# A Nanobody on an Acidic Surface: Recognition of a DUF4259 Domain

The target is a DUF4259 domain-containing protein from Actinomycetes, and the sequence shown may be only one domain of it. The binder is a nanobody, a single antibody domain that reads its target through three loops, CDR1 to CDR3. Residues are numbered straight along each chain, not by an antibody scheme.

Target sequence: MGTWGPGPFDSDTAEDYLDELEEKSASGRLVAVTTTFRATTEDGTSSEILPEEVIAAAAVVAANLPAGASLEWSEDYSDVTDWLPKPVDPILASSAMRALENVFSENESFWRSWVNAEEREEARAELDRVKALLRSAYGGGSR

Parent sequence of the nanobody at the outset: DVQLQASGGGSVQAGGSLRLSCVASQNILRFRTMGWYRQVPGSQRERVALITKRRIMYAGSVEGRFTISRDNAKNSIYLQMNNLKPEDSAVYYCRARRGGSYWGQGTQVTVSS

Modelled complex:
């Protein structure tokens, strides 16, 4: 498996995850991304979920928010903006945000795996754009 | 059934150039990503260059020396390799992705000092 760019879908792992989602219905995709986020919070199961899968799932949620079509990497996956039932529940957006926080607190080595510091900072910036969209959907103070 | 046929490898002296070609059996616009990888014996394949609808990305070790391109009319991608170094010697593979991964057969590139 390999990572080839800073975007949330720019890895073999992320593309495999999207390929699995693509074969499902919109409601099936909702169940799948919800399951992914839940796995990051349960004892004994978080080590089976890869950071790239959580990032991809969170980006799918963000792409289905009202402003999600403006994300640059969505043009390579234009159908992704229609993958989830709408409107996206604010609880799903907050769950995605928590899953991101959980997977990075347990996987400090993910950022160290980036050999080039400029590429690492680009990847952080792209993830920050995903996080900003997610936050806009549920507002501060949601838990 | 997608088939990818890679060609253009060979032997050159350091500083030389080669152009690799990869021809697909289907319309290449259907793939999300296409690209070139290389492998030396005993190592994992490493990414060299990728092309998507909007983006081109290179490994740092080849940036500025290699150029990936696409010709939709010929269902082909290319890798122009300039200023070749002995470290570039490897078997080169083309790859396409859509609902799975498709690999071409390798083409050997050998750069002598």
């Amino acid at each position: 498996m390999g990572t080839w760019g800073p975007g949330p879908f720019d890895s073999d792992t992320a593309e495999d995850y999207l390929d699995e989602l693509e074969e499902k219905s919109a409601s099936g995709r909702l169940v799948a991304v919800t399951t992914t986020f839940r796995a990051t919070t349960e004892d004994g199961t978080s080590s089976e979920i890869l950071p790239e899968e959580v990032i991809a799932a969170a980006a799918v949620v963000a792409a289905n928010l009202p402003a999600g079509a403006s994300l640059e990497w969505s043009e390579d996956y234009s159908d992704v903006t229609d993958w989830l039932p709408k409107p996206v529940d604010p609880i799903l957006a907050s769950s995605a945000m928590r899953a991101l926080e959980n997977v990075f607190s347990e996987n400090e080595s993910f950022w160290r795996s980036w050999v080039n510091a400029e590429e690492r900072e680009e990847a952080r910036a792209e993830l920050d754009r995903v996080k900003a969209l997610l936050r806009s959907a549920y507002g501060g103070g949601s838990r | 059934d997608v088939q990818l046929q890679a060609s253009g490898g060979g032997s050159v002296q350091a500083g030389g150039s080669l152009r690799l070609s990869c021809v697909a059996s289907q319309n290449i616009l259907r793939f999300r990503t296409m690209g070139w990888y290389r492998q030396v014996p005993g190592s994992q394949r490493e990414r060299v260059a990728l092309i998507t609808k909007r983006r081109i990305m290179y490994a740092g070790s080849v940036e500025g020396r290699f150029t990936i391109s696409r010709d939709n009319a010929k269902n082909s991608i290319y890798l122009q390799m300039n200023n070749l170094k002995p470290e570039d010697s490897a078997v080169y593979y083309c790859r396409a992705r859509r609902g799975g991964s498709y690999w071409g057969q390798g083409t050997q590139v050998t750069v002598s000092s």

Every structure and every verdict on binding below is a prediction drawn from a modelled interface; nothing was measured.

The site combined acidic helices with loops carrying the target's W4, D10 and Y77. In CDR3, the binder's R95 formed a salt bridge with D12, and R97 did so with E15, D16 and D19. In CDR1, R32 paired with E22 and lay against Y77. In CDR2, R54 paired with E75, R55 paired with D10, and T52 hydrogen-bonded to D76. Around W4 sat the binder's L50, M57 and the framework residue R47, which also hydrogen-bonded to the backbone of T3.

## The Arginines and Position 33

The first variant carried two CDR3 swaps, R97S and R98I. R97 held the three salt bridges just described and rested on E15, while R98 only came near E22. Predicted binding was weaker, and the parent sequence stood. The model settled on no reliable placement for the variant, so its new contacts cannot be read. Losing two positive charges beside acidic residues is a likely reason, though the pair does not show what each swap contributed.

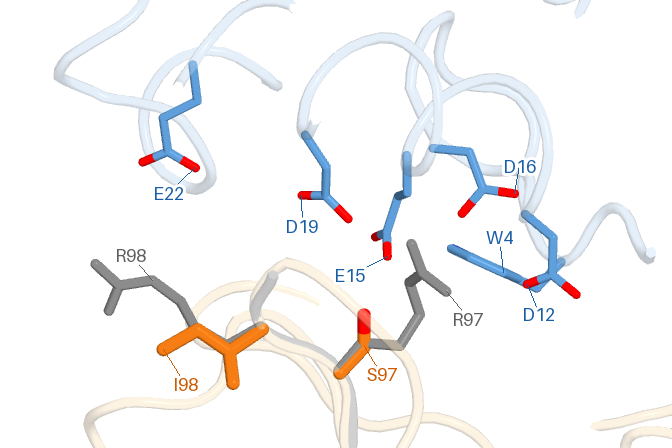
Binder swaps R97S and R98I near the target's W4, D12, E15, D16, D19 and E22, with the old side chains gray, the new ones orange and the target's residues blue. Throughout, dashed lines are the polar contacts of just the one model drawn; the text follows the consensus of the predictions, so the two can differ.

The next variant joined R32Y in CDR1 to K53V in CDR2. R32 paired with E22 and lay against Y77; K53 sat loosely near E75 and D76. Predicted binding was weaker, and the parent sequence was unchanged. No dependable pose emerged. Tyrosine could still have met Y77, but neither new residue carries a positive charge to offer the acids, which may explain the result for the pair.

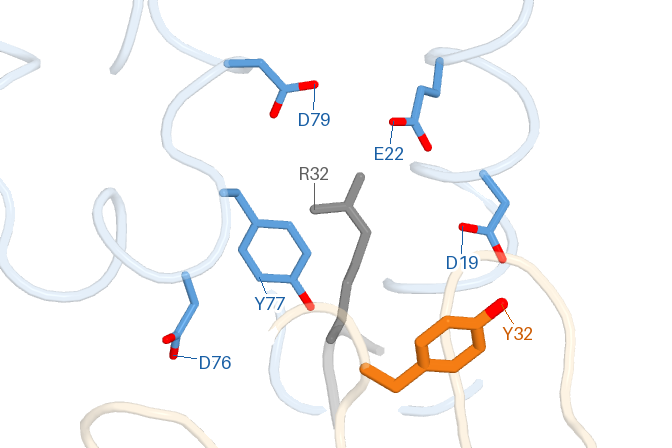
Binder swap R32Y, with the target's D19, E22, D76, Y77 and D79.

T33K altered CDR1 at a residue that made only light contact with the target's W4 and E15. Predicted binding was weaker, and the swap was not carried forward. The new contacts could not be resolved. A positive charge near E15 might have been expected to help, so the long lysine chain was perhaps a poor fit in this spot.

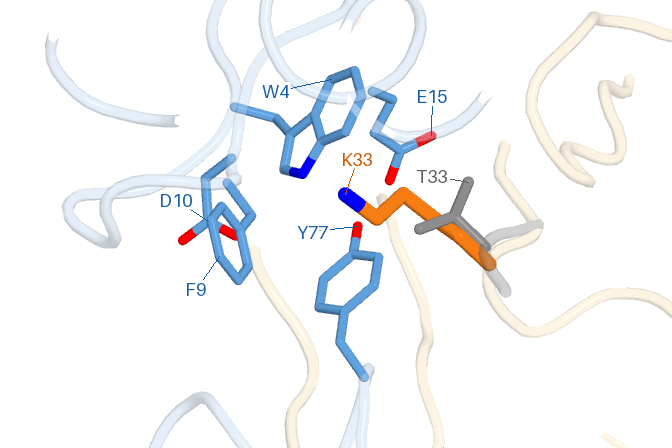
Binder swap T33K, with the target's W4, F9, D10, E15 and Y77.

R55K, in CDR2, exchanged one positive residue for another at the position that paired with D10. Predicted binding was weaker, so R55 stayed. The variant had no trustworthy pose. Since charge was conserved, the broader charged group of arginine may matter here.

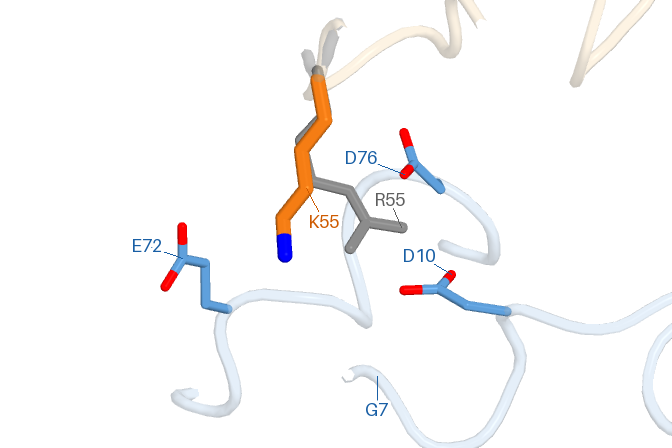
Binder swap R55K, with the target's G7, D10, E72 and D76.

T33S returned to the CDR1 position near W4 and E15, this time with a small trim that kept the hydroxyl group. Predicted binding was again weaker, and T33 remained in the parent sequence. Without a reliable pose, the contacts do not explain why so modest a change would matter.

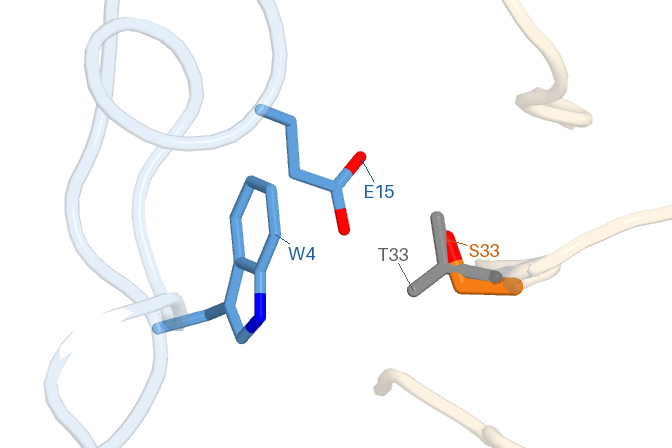
Binder swap T33S, with the target's W4 and E15.

R97A changed R97 alone, removing the side chain that paired with E15, D16 and D19. Predicted binding was weaker, and the parent sequence stood. No firm placement was found, but alanine cannot form salt bridges, which is a plausible cause. The result also suggests that losing R97 was enough to do harm without any change at R98.

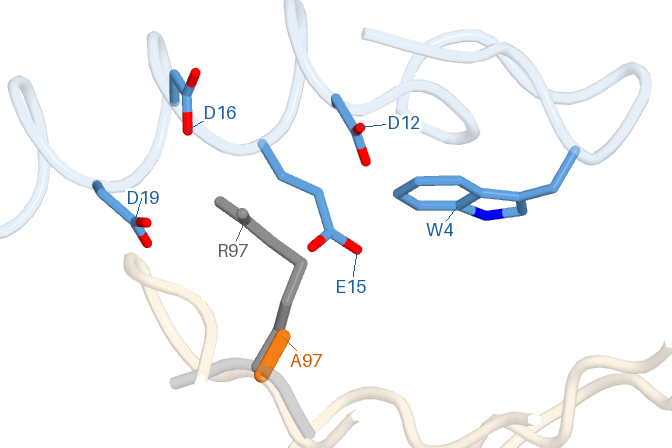
Binder swap R97A, with the target's W4, D12, E15, D16 and D19.

## CDR2 Against W4, D76 and Y77

T52L replaced the CDR2 threonine that hydrogen-bonded to D76. Predicted binding was much stronger, and L52 entered the parent sequence. The leucine gave up that hydrogen bond but lay against W4, D76 and Y77. Elsewhere, the backbones of R54 and G100 gained hydrogen bonds to D76 and D19, while R97 lost its salt bridge with E15. Greasy contact with the two aromatic residues probably outweighed the lost polar bond.

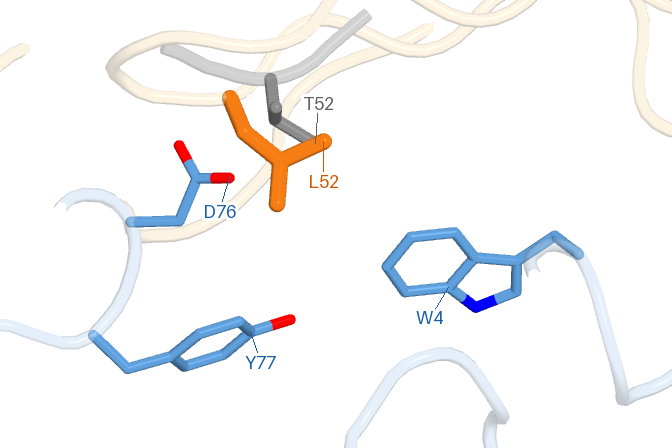
Binder swap T52L, with the target's W4, D76 and Y77.

M57F in CDR2 was combined with G100A in CDR3. M57 rested on W4, and the backbone of G100 hydrogen-bonded to D19. Predicted binding was stronger, and both swaps were carried forward. F57 still covered W4, whereas A100 merely sat near D19. R98 now lay against E22, but R95 lost its salt bridge with D12. An aromatic ring suits a tryptophan neighbor, yet the two swaps were never separated, so neither can claim the gain.

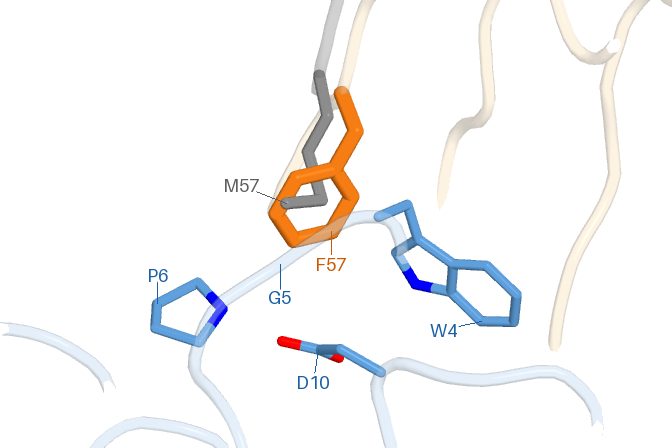
Binder swap M57F, with the target's W4, G5, P6 and D10.

L50Y altered another CDR2 residue resting on W4. Predicted binding was much weaker, and L50 was retained. No dependable pose was available. Tyrosine is larger than leucine and carries a polar hydroxyl, so it may have been hard to accommodate, even beside an aromatic partner.

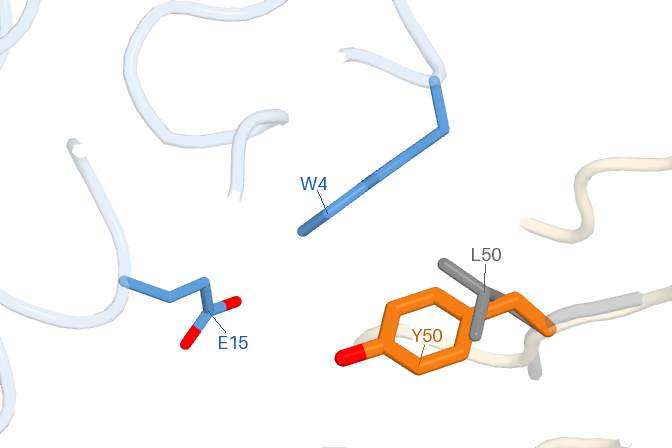
Binder swap L50Y, with the target's W4 and E15.

R55K was then tried in the updated parent sequence, where R55 formed salt bridges with both D10 and D76, lay along D76 and hydrogen-bonded to it through its backbone. Predicted binding was much weaker, and R55 stayed. K55 kept the D10 salt bridge, the backbone bond and the contact with D76, but lost the D76 salt bridge; the backbone of G99 gained a hydrogen bond to E22. Lysine's more compact charge may serve two acids less well.

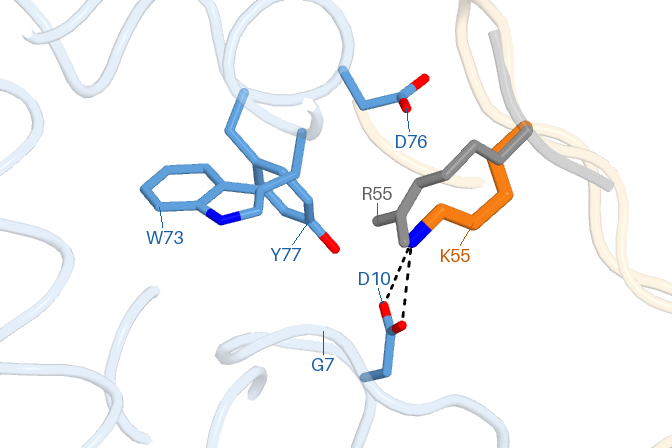
Binder swap R55K, with the target's G7, D10, W73, D76 and Y77.

F57N replaced the phenylalanine resting on W4. Predicted binding was weaker, and F57 remained. N57 still touched W4, and there were gains elsewhere: L52 reached W4, K53 hydrogen-bonded to S78, and R95 regained its salt bridge with D12. These did not make up the difference, perhaps because asparagine is smaller, polar and has no aromatic ring.

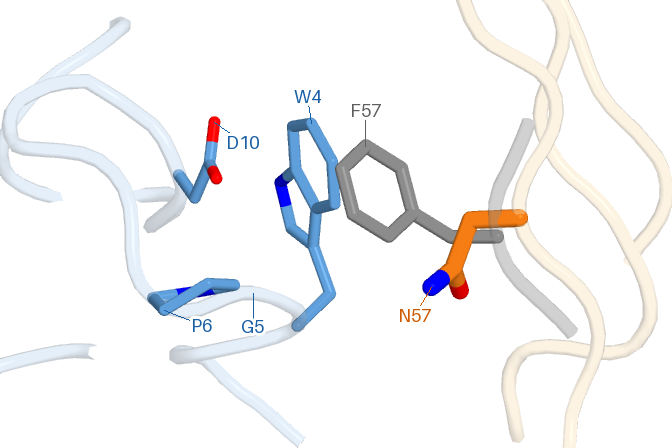
Binder swap F57N, with the target's W4, G5, P6 and D10.

## CDR1 and Its Neighbors

T33N changed the CDR1 threonine, which by now made only slight contact with E15. Predicted binding was stronger, and N33 joined the parent sequence. The asparagine hydrogen-bonded to E15, a reasonable source of the gain because its polar amide can engage an acid without adding charge.

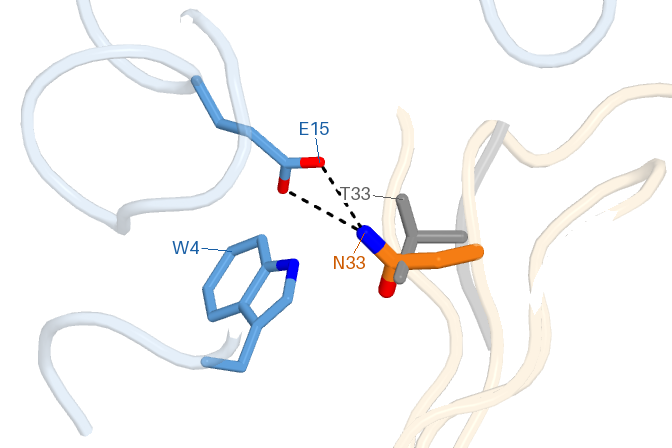
Binder swap T33N, with the target's W4 and E15.

N33V and L52F came together. N33 hydrogen-bonded to E15, and L52 lay against D76 and Y77. Predicted binding was much weaker, and neither swap was adopted. The pose was unreliable. Valine's side chain cannot hydrogen-bond to E15, and phenylalanine may have been too bulky at 52, but the shares cannot be divided.

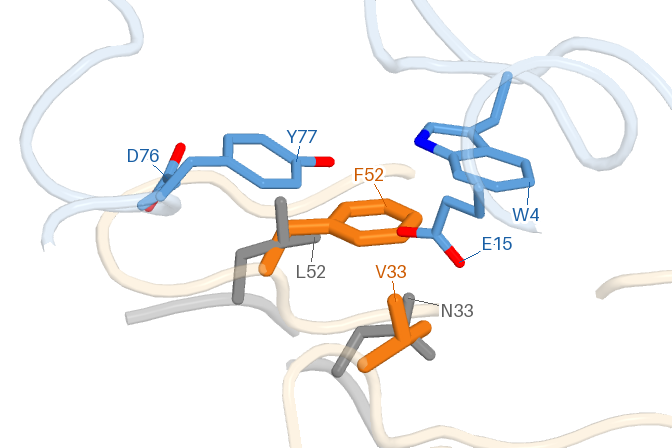
Binder swaps N33V and L52F, with the target's W4, E15, D76 and Y77.

R55K was tested once more, now beside N33. R55 held salt bridges with D10 and D76, a backbone hydrogen bond to D76, and contacts with W73 and D76. Predicted binding was weaker, and R55 stayed. K55 kept the backbone bond and the D76 contact but lost both salt bridges. R32 shifted from D79 to E15 and L18, F57 left G5, and R97 lost its E15 salt bridge. The missing charge pairs at 55 are the likeliest cause.

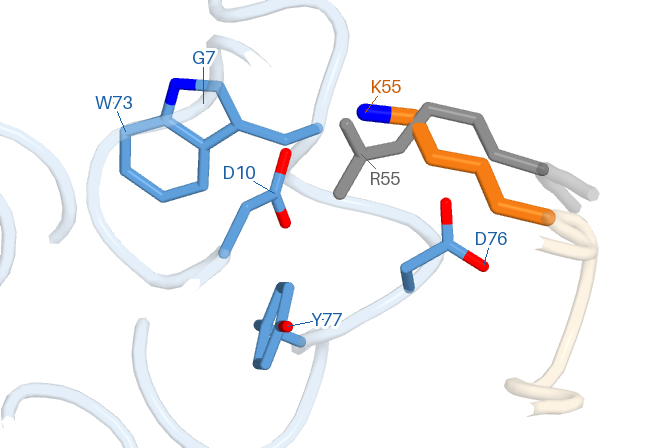
Binder swap R55K beside N33, with the target's G7, D10, W73, D76 and Y77.

R30S altered a CDR1 arginine that had no steady contact with the target. Predicted binding was stronger, and S30 was carried forward. The serine made no steady contact either. R32 gave up D79 for a salt bridge with E15, a hydrogen bond to its backbone and contact with L18; R97 lost its E15 salt bridge, and R98 left E22. Removing a nearby positive charge may have eased this rearrangement, but R32 had made the same move in the weaker variant before it, so the contacts do not settle the matter.

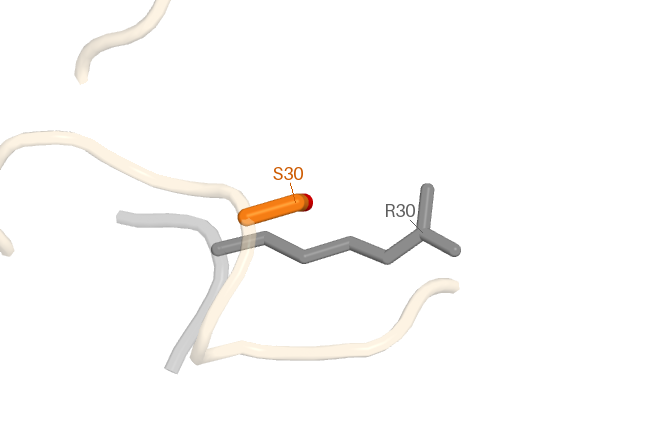
Binder swap R30S, with no target residue close enough to be drawn.

R55Q in CDR2 was paired with G99Y in CDR3. R55 formed salt bridges with D10 and D76, lay along D76 and hydrogen-bonded to it through its backbone; the backbone of G99 hydrogen-bonded to D19 and E22. Predicted binding was much weaker, and the parent sequence stood. Q55 kept its backbone bond and D76 contact but not the salt bridges. Y99 kept its backbone bonds and touched E22 and E23, while N33 lost its bond to E15. Losing the charge at 55 is a likely contributor, although Y99's share is unknown.

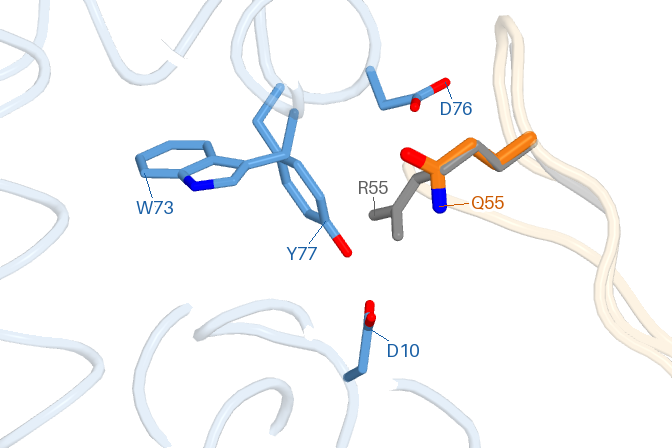
Binder swap R55Q, with the target's D10, W73, D76 and Y77.

## The Assembled Interface

The best design overall was the parent sequence carrying R30S, T33N, T52L, M57F and G100A. Its predicted binding was much stronger than that of the starting nanobody.

Final nanobody sequence: DVQLQASGGGSVQAGGSLRLSCVASQNILSFRNMGWYRQVPGSQRERVALILKRRIFYAGSVEGRFTISRDNAKNSIYLQMNNLKPEDSAVYYCRARRGASYWGQGTQVTVSS

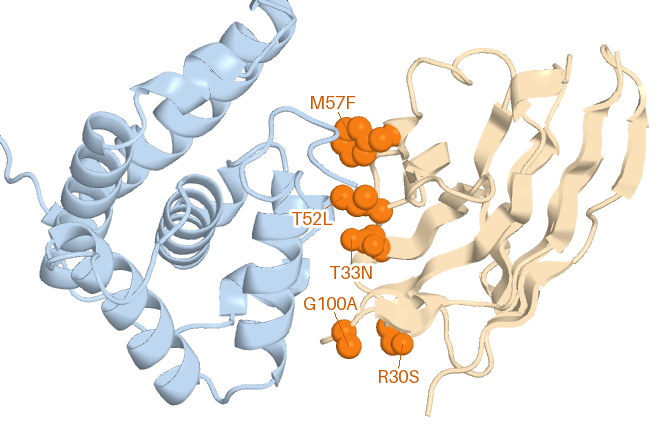
The whole final complex, with the target pale blue, the binder pale orange and the side chains that differ from the start shown as orange spheres.

## What This Target Wants from a Binder

The predictions favor a binder that meets the target's acids with well-placed arginines and its aromatic residues with fitted nonpolar side chains. R97 belongs opposite E15, D16 and D19: alanine alone weakened predicted binding there, as did serine alongside R98I. R55 should remain arginine between D10 and D76, since lysine fell short in three successive backgrounds. R32 also appears valuable, although it was replaced only together with K53. More positive charge is not always better, as T33K and R30S both showed.

Around W4 and Y77, the predictions favor leucine at 50 and 52 and an aromatic residue at 57. Tyrosine at 50 and asparagine at 57 are best avoided; phenylalanine at 52 is doubtful, having been tried only with N33V. The benefit of F57 over methionine likewise remains tied to G100A. At 33, asparagine's hydrogen bond to E15 is favored. Lysine and serine did worse than threonine there in the earliest background, so polarity alone is not enough. R47, R54 and R95 make contacts worth preserving, but they were never varied, and their importance remains an inference.